# Design review of a minibinder against a colicin immunity protein

Target, a colicin immunity protein from Enterobacterales: MNFNINEYNKLISGLKTLSSLLKNERFIDKELALYLYEMPQMIRNAYASFDKCENKTELALSLEEAWIELDSLVIDCLS

Starting binder: MSAKERAESAVKLHRSIANNNGELSKKEKKIDNKVADDAGEMIKEVDPEEDDTLEALEKVWKRKGSKKAMYLALFVLLIYLIK

Modelled complex:
């Protein structure tokens, strides 16, 4: 099973870029803030769905690792 | 399957997960569906001849030049990666 690390690294780089664009802003678009709130929720929902599916256990483990990293990056975007 | 079709499939999966999760409040489901709607609108701008999903989404967000478009492309990419 192959979680594509190169594509994942591009996603992470994109979120770091978004965080950088927001770093010096005193104000954030409410819609963007709502979107950022949604990302951890989406990961938890996907994890719960796949954790119940026995043939998706490896994906669930990958989601847990990604969730921790993505949660940190979302906090960076809002900080 | 084209990059556009893959992106559409990812958004459809997100809607299904959100709508079938009985633990989400009405407000949380509304937010999930709003993000799916906004992502779906962005995907209409994806070149249907493009095969690389990441490249196709990157082209759209760079053309639009907004932080919201960047997020939506990254969101679709995330769902695509976990699918």
């Amino acid at each position: 099973m192959n979680f594509n690390i190169n594509e994942y690294n591009k996603l992470i780089s994109g979120l770091k870029t978004l965080s950088s664009l927001l770093k010096n802003e005193r104000f954030i678009d409410k819609e963007l803030a709502l979107y950022l709130y949604e990302m951890p929720q989406m990961i938890r929902n996907a994890y719960a769905s796949f954790d119940k599916c026995e043939n998706k256990t490896e994906l669930a483990l990958s989601l847990e690792e990604a969730w921790i990293e993505l949660d940190s990056l979302v906090i960076d975007c809002l900080s | 399957m084209s990059a556009k079709e893959r992106a559409e499939s990812a958004v459809k999966l997100h809607r299904s997960i959100a709508n079938n999760n009985g633990e989400l409040s009405k407000k949380e489901k509304k937010i999930d569906n709003k993000v799916a709607d906004d992502a779906g609108e962005m995907i209409k701008e994806v070149d249907p001849e493009e095969d690389d999903t990441l490249e196709a989404l990157e082209k759209v967000w760079k053309r639009k030049g907004s932080k919201k478009a960047m997020y939506l492309a990254l969101f679709v990419l995330l769902i695509y990666l976990i699918k």

Every structure and every effect on binding described here was computed, not measured.

## Helix 4 and the target's acidic residues

The first mutant, Lys68→His + Leu81→Lys in binder helix 4, was strongly disfavored by the calculation. Lys68 had formed salt bridges with target Asp29 and Glu31, while Leu81 had rested against target Glu7 and Tyr8. Histidine is short and mostly uncharged, and lysine puts a charge where a nonpolar side chain had been, so either swap could have been costly. The mutant could not be placed reliably on the target. The starting binder remained the template, meaning the best design so far, from which each mutant was made and against which it was judged.

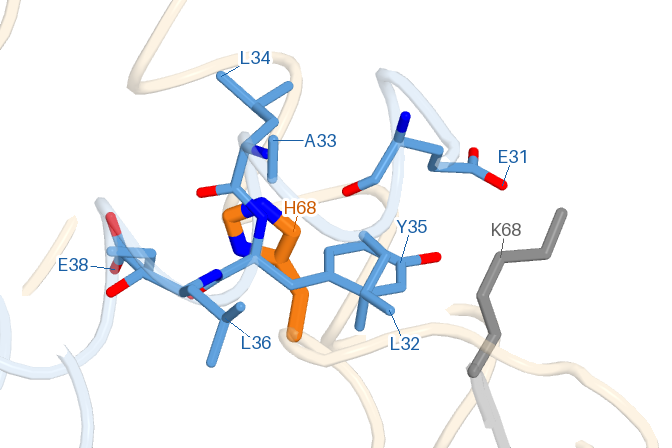
Lys68→His laid onto the template's pose, with the old side chain in gray, the new one in orange, and target residues including Glu31, Leu32 and Tyr35 in blue. Only one of the repeated predictions is pictured each time, with dashes for its possible hydrogen bonds; only those that persist from model to model count as bonds in the text.

## Helices 1 and 2 along target Glu31 to Met42

His14→Thr + Lys34→Tyr was predicted to weaken binding greatly. In the template, His14 of helix 1 touched target Met42, and Lys34 of helix 2 paired with target Glu31. Tyrosine cannot make that salt bridge, and threonine may be too short to reach the methionine, but no dependable complex emerged to check either idea.

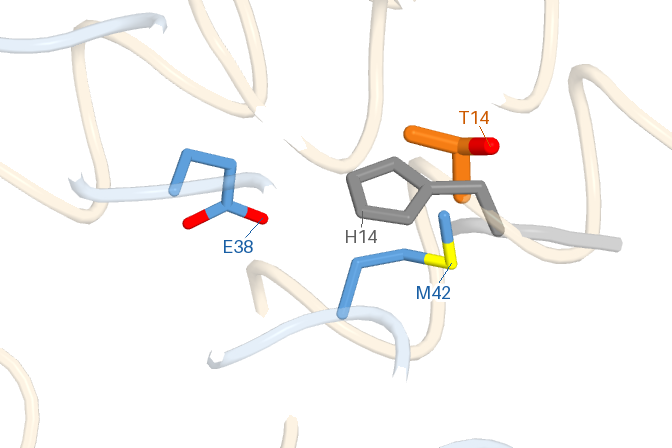
His14→Thr laid onto the template's pose, beside target Glu38 and Met42.

The calculation strongly disfavored Val35→Ser, a single swap in helix 2. The valine had sat against target Tyr35 and Glu38, and with serine the binder's placement became uncertain. Nonpolar bulk at this position probably helped to seat the helix.

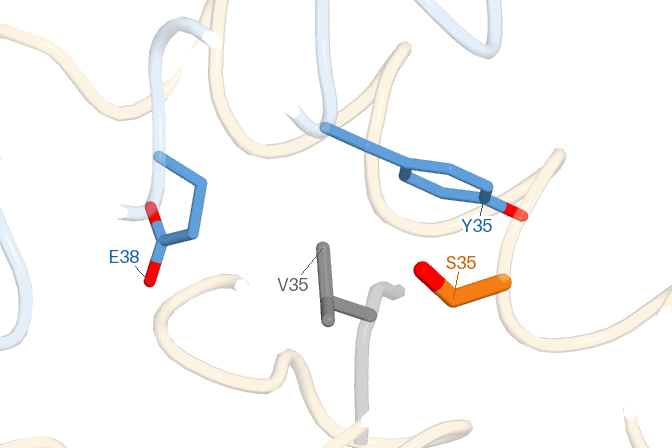
Val35→Ser laid onto the template's pose, beside target Tyr35 and Glu38.

## Helix 4 against target Tyr35, Met39 and Met42

Tyr71→Ala + Lys83→Gln was predicted to strengthen binding greatly and became the template. Tyr71 had contacted target Leu32, Tyr35, Leu36 and Met39, with a hydrogen bond to the backbone of target Tyr35. Alanine touched only that tyrosine. At the binder's C-terminus, Lys83 had lacked a steady partner, and glutamine merely grazed target Met1 and Asn2.

Elsewhere, binder Val35 gained target Leu34 and binder Phe75 gained target Met39, while the loop after helix 1 let go of target Asn45. The large ring at position 71 may have crowded the interface despite its many contacts, although the two swaps were never separated.

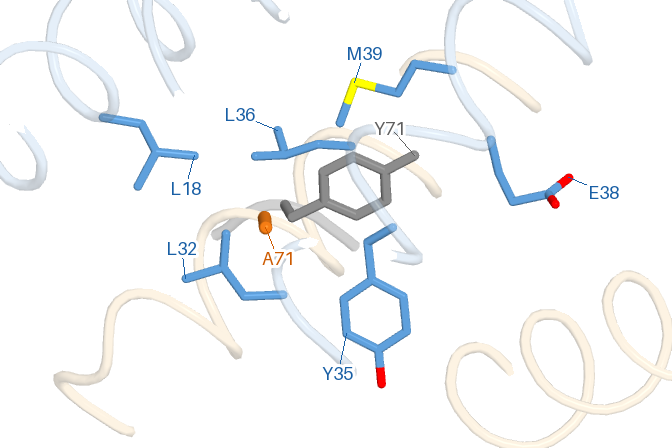
Tyr71→Ala among target residues including Leu32, Tyr35, Leu36 and Met39.

Ala71→Phe + Ile79→Trp was disfavored by the calculation. Phenylalanine reached the old tyrosine's partners as well as target Leu18, and tryptophan added target Ala46 to the isoleucine's contact with target Met42. Helix 2, however, lost contacts with target Leu34 and Tyr35. Extra bulk on helix 4 may have come at the neighboring helix's expense.

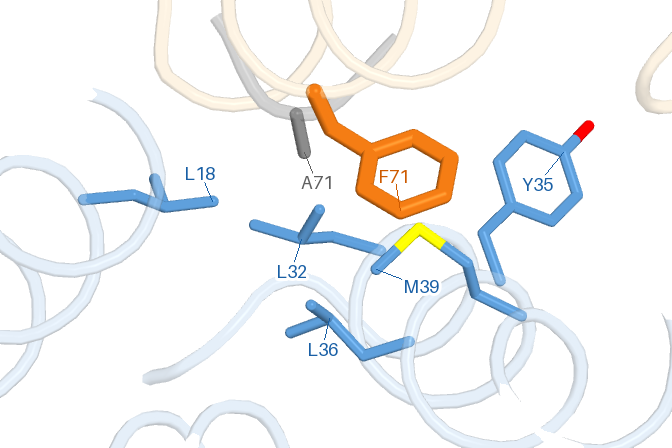
Ala71→Phe with target Leu18, Leu32, Tyr35, Leu36 and Met39.

Ile79→Leu left predicted binding about the same and was not kept. Leucine met target Met42 just as isoleucine had, suggesting that the branching of this aliphatic side chain mattered little.

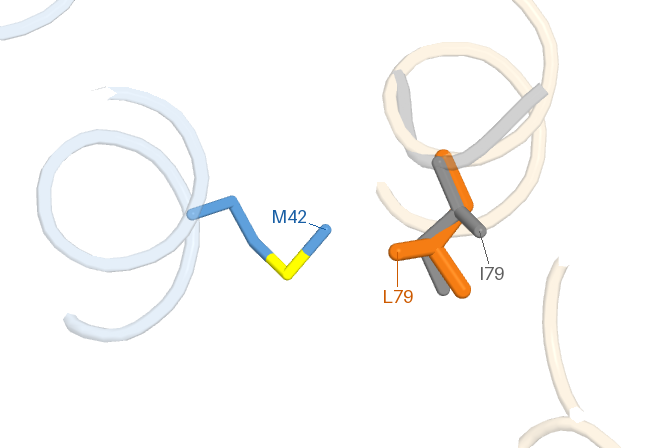
Ile79→Leu next to target Met42.

## Helix 1 away from the target, and the contact face of helix 2

For Ser9→Ala in helix 1, the prediction was much weaker binding. Neither side chain had a steady partner on the target, so direct contacts did not explain the result. Contacts shifted elsewhere: binder His14 lost target Met42, binder Ile31 lost target Leu34 and Glu38, and binder Trp61 reached target Gly14. An indirect effect on the arrangement of the helices is possible.

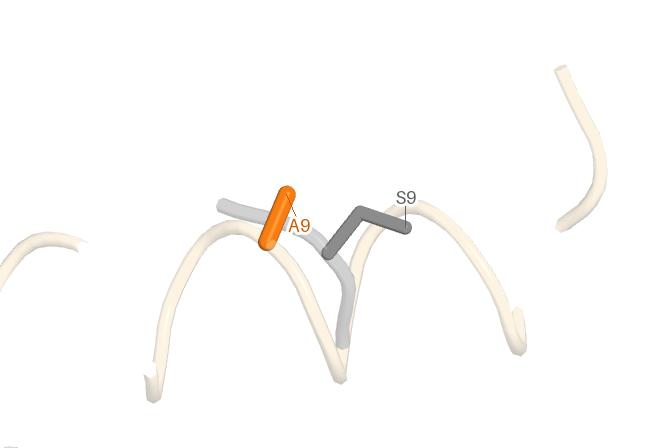
Ser9→Ala with the template laid onto the mutant's pose and no target residue near enough to draw.

Ile31→Asn + Asp38→Phe, both in helix 2, was predicted to weaken binding. Ile31 had lain against the target around Leu34 and Glu38, whereas asparagine only brushed the glutamate. Phenylalanine removed a negative charge close to target Glu31, but gave up the aspartate's hydrogen bond to target Tyr35. Binder Lys34 also lost its salt bridge to target Glu31. Together these losses may have outweighed any relief of repulsion.

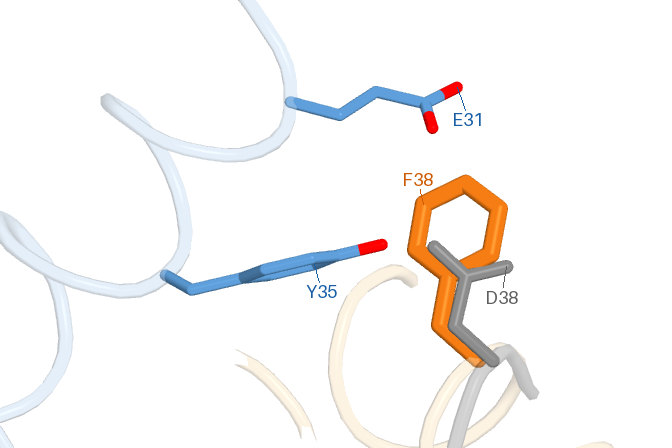
Asp38→Phe beside target Glu31 and Tyr35.

## Helix 3 at target Lys10, and other sites in the bundle

Leu54→Asn + Ala71→Leu was heavily disfavored by the calculation. Leu54 in helix 3 had leaned on target Lys10, and Ala71 on target Tyr35, but the mutant gave no trustworthy pose for comparison. Lost nonpolar contact at position 54 and renewed crowding at position 71 are both plausible causes.

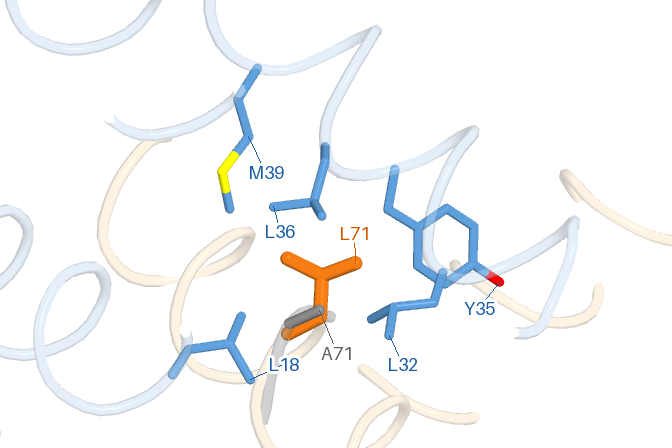
Ala71→Leu with target Leu18, Leu32, Tyr35, Leu36 and Met39.

The calculation favored Leu54→Phe, which joined the template. The ring kept the contact with target Lys10 and extended to target Leu11. Binder Tyr80 gained a hydrogen bond to target Glu7, although binder Leu77 lost target Leu11. Lysine has a long hydrocarbon stem, and a broad aromatic face may cover it better than leucine does.

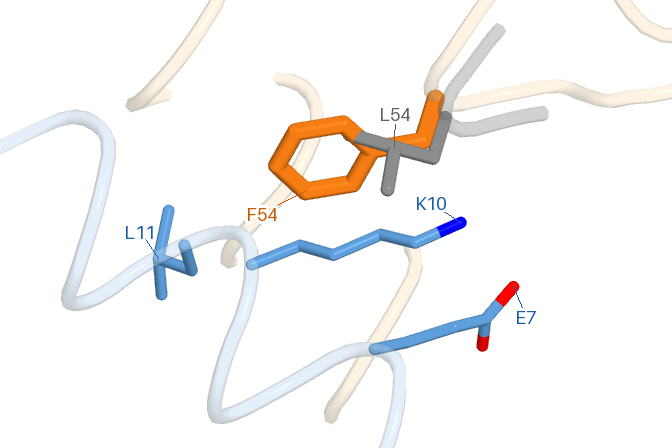
Leu54→Phe near target Glu7, Lys10 and Leu11.

Ala18→Val in helix 1 made no appreciable difference to predicted binding, and the template stood. Neither residue held a steady contact with the target. Binder Phe54 lost target Leu11 here without evident cost, which cautions against crediting that contact alone for the ring's benefit.

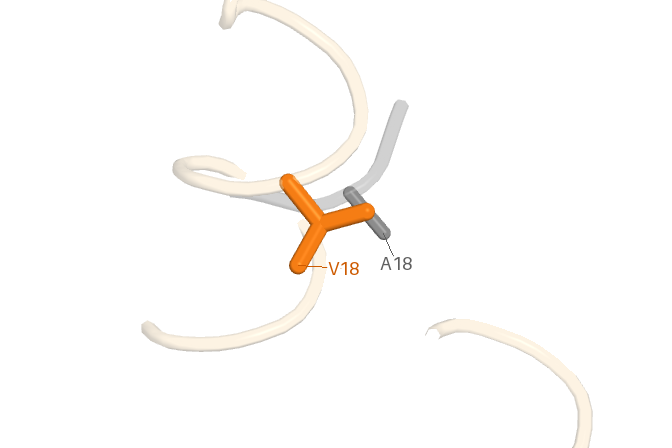
Ala18→Val, with no target residue within drawing range.

With Phe54→Asn, binding was predicted to weaken. Asparagine still touched target Lys10 but fell short of target Leu11. Since phenylalanine also outranked leucine, this position appeared to prefer a large nonpolar surface.

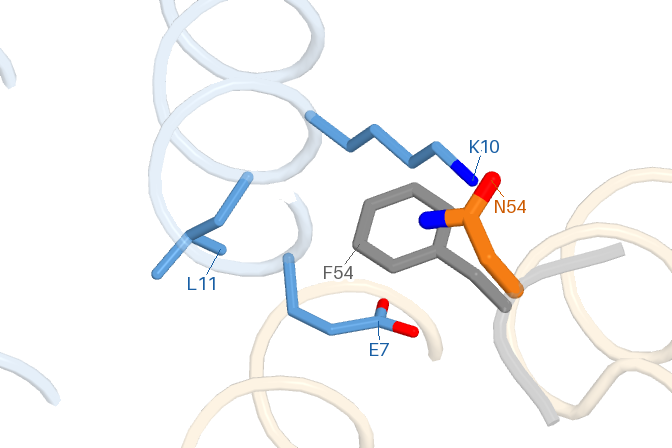
Phe54→Asn near target Glu7, Lys10 and Leu11.

## Helix 4 around target Leu18 and Met39

The calculation was about neutral on Phe75→His, and the swap was not carried forward. Histidine retained target Glu38 and Met39, lost target Met42, and added a hydrogen bond to the backbone of target Tyr35. That bond may have compensated for the smaller, more polar ring.

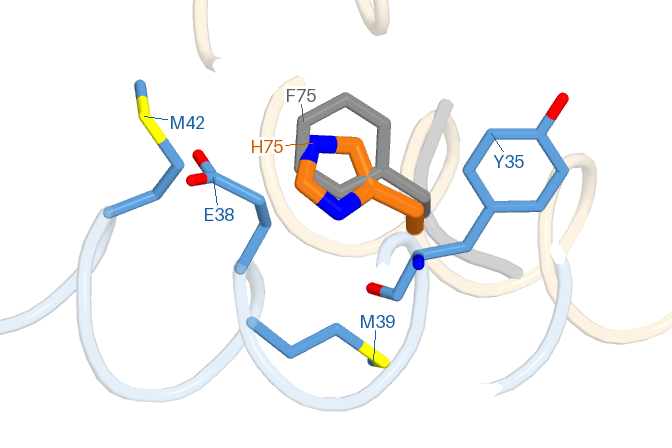
Phe75→His among target Tyr35, Glu38, Met39 and Met42.

Met70→Asn + Leu78→Tyr was predicted to weaken binding sharply. Met70 had spanned target Gly14, Thr17 and Leu18, of which asparagine kept only the last. Leu78 had nestled among target Leu11, Met39, Ile43 and Leu70. Tyrosine lost target Leu70 and formed hydrogen bonds to the backbone of target Met42 and Ile43. Those bonds evidently did not offset the losses, which could reflect the shorter side chain at position 70, a poor fit of tyrosine in a hydrophobic pocket, or both.

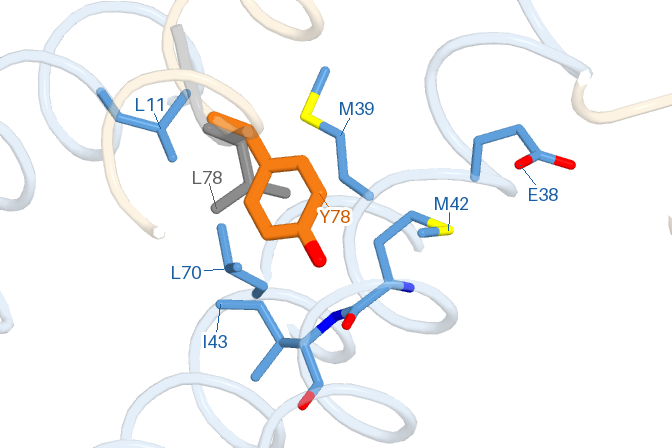
Leu78→Tyr among target residues including Leu11, Met39, Met42, Ile43 and Leu70.

## The middle of helix 2 and the end of helix 1

Lys34→Leu + Val35→Ala was strongly disfavored by the calculation. Lys34 had supplied a salt bridge to target Glu31, and Val35 had covered target Leu34 and Tyr35. Neither replacement kept a steady contact, and binder His14 and Ile17 met target Glu31 instead, pointing to a different binding orientation. The result agreed with the earlier swaps at these positions.

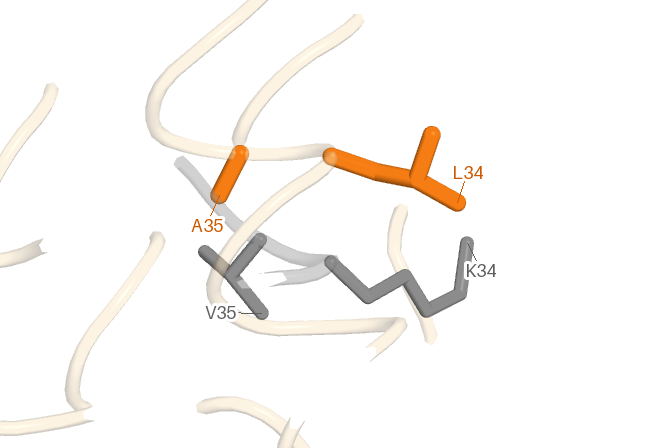
Lys34→Leu + Val35→Ala with the template laid onto the mutant's pose and no target residue near enough to draw.

Ala36→Leu in helix 2 was predicted to strengthen binding and was taken into the template. Neither residue had a steady contact with the target, so the effect was presumably indirect, perhaps through packing within the binder. Binder Ile17, Ile31 and Asp32 gained contacts with target Ser49, Glu38 and Met42, respectively, while some others lapsed, including that of binder Phe54 with target Leu11.

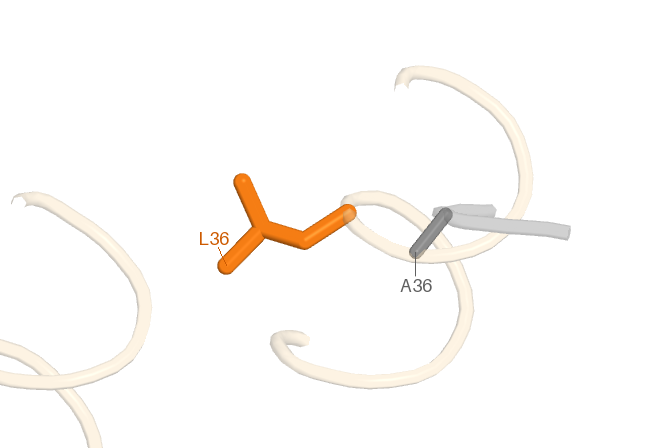
Ala36→Leu, with no target residue within drawing range.

On this template, Ala18→Val left predicted binding essentially unchanged and was not kept. Alanine had skimmed target Asn45, whereas valine reached target Met42. Binder His14 and Leu36 also met that methionine as binder Asp32 left it, a rearrangement that brought no net computed gain.

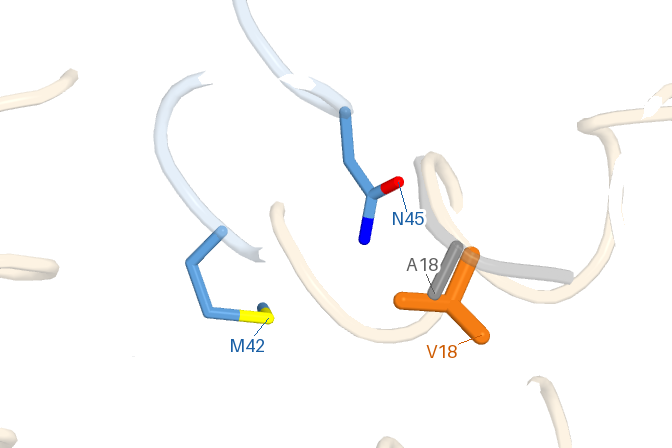
Ala18→Val beside target Met42 and Asn45.

## The whole interface

The best design overall carried Ala36→Leu + Leu54→Phe + Tyr71→Ala + Lys83→Gln. It was predicted to bind far more strongly than the starting binder, and its interface was modelled with confidence.

Final binder: MSAKERAESAVKLHRSIANNNGELSKKEKKIDNKVLDDAGEMIKEVDPEEDDTFEALEKVWKRKGSKKAMALALFVLLIYLIQ

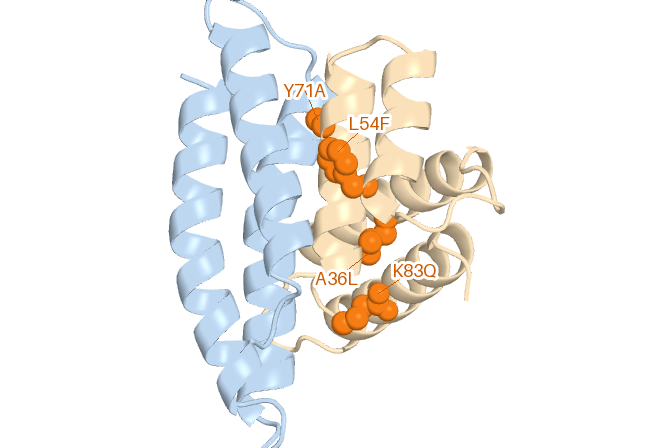
The final complex, with the target in pale blue, the binder in pale orange, and side chains that differ from the start as orange spheres.

The predictions favored a largely nonpolar face on helix 4, with binder Met70, Leu74 and Leu78 covering the surface formed by target Leu11, Leu15, Leu18, Met39 and Ile43. Designs with alanine at position 71 outranked those with tyrosine, phenylalanine or leucine, although each comparison included a second swap. Position 75 accepted phenylalanine or histidine, and position 79 isoleucine or leucine. On helix 3, phenylalanine was the preferred residue at position 54, against target Lys10.

Around the target's acidic patch, the calculation favored designs that kept binder Lys34 and Lys68, both paired with target Glu31 and the latter also with target Asp29. Helix 2 did best with nonpolar Val35 against target Tyr35, and with leucine rather than alanine at position 36, away from direct contact.

The predictions argued against serine at position 35 and asparagine at position 54. Evidence from paired swaps alone also argued against removing either lysine, adding bulk at position 71, or placing polar groups at positions 31, 70, 78 and 81. Binder Ser9 was worth keeping despite having no steady partner on the target, and added contacts were not in themselves a reliable sign of stronger predicted binding.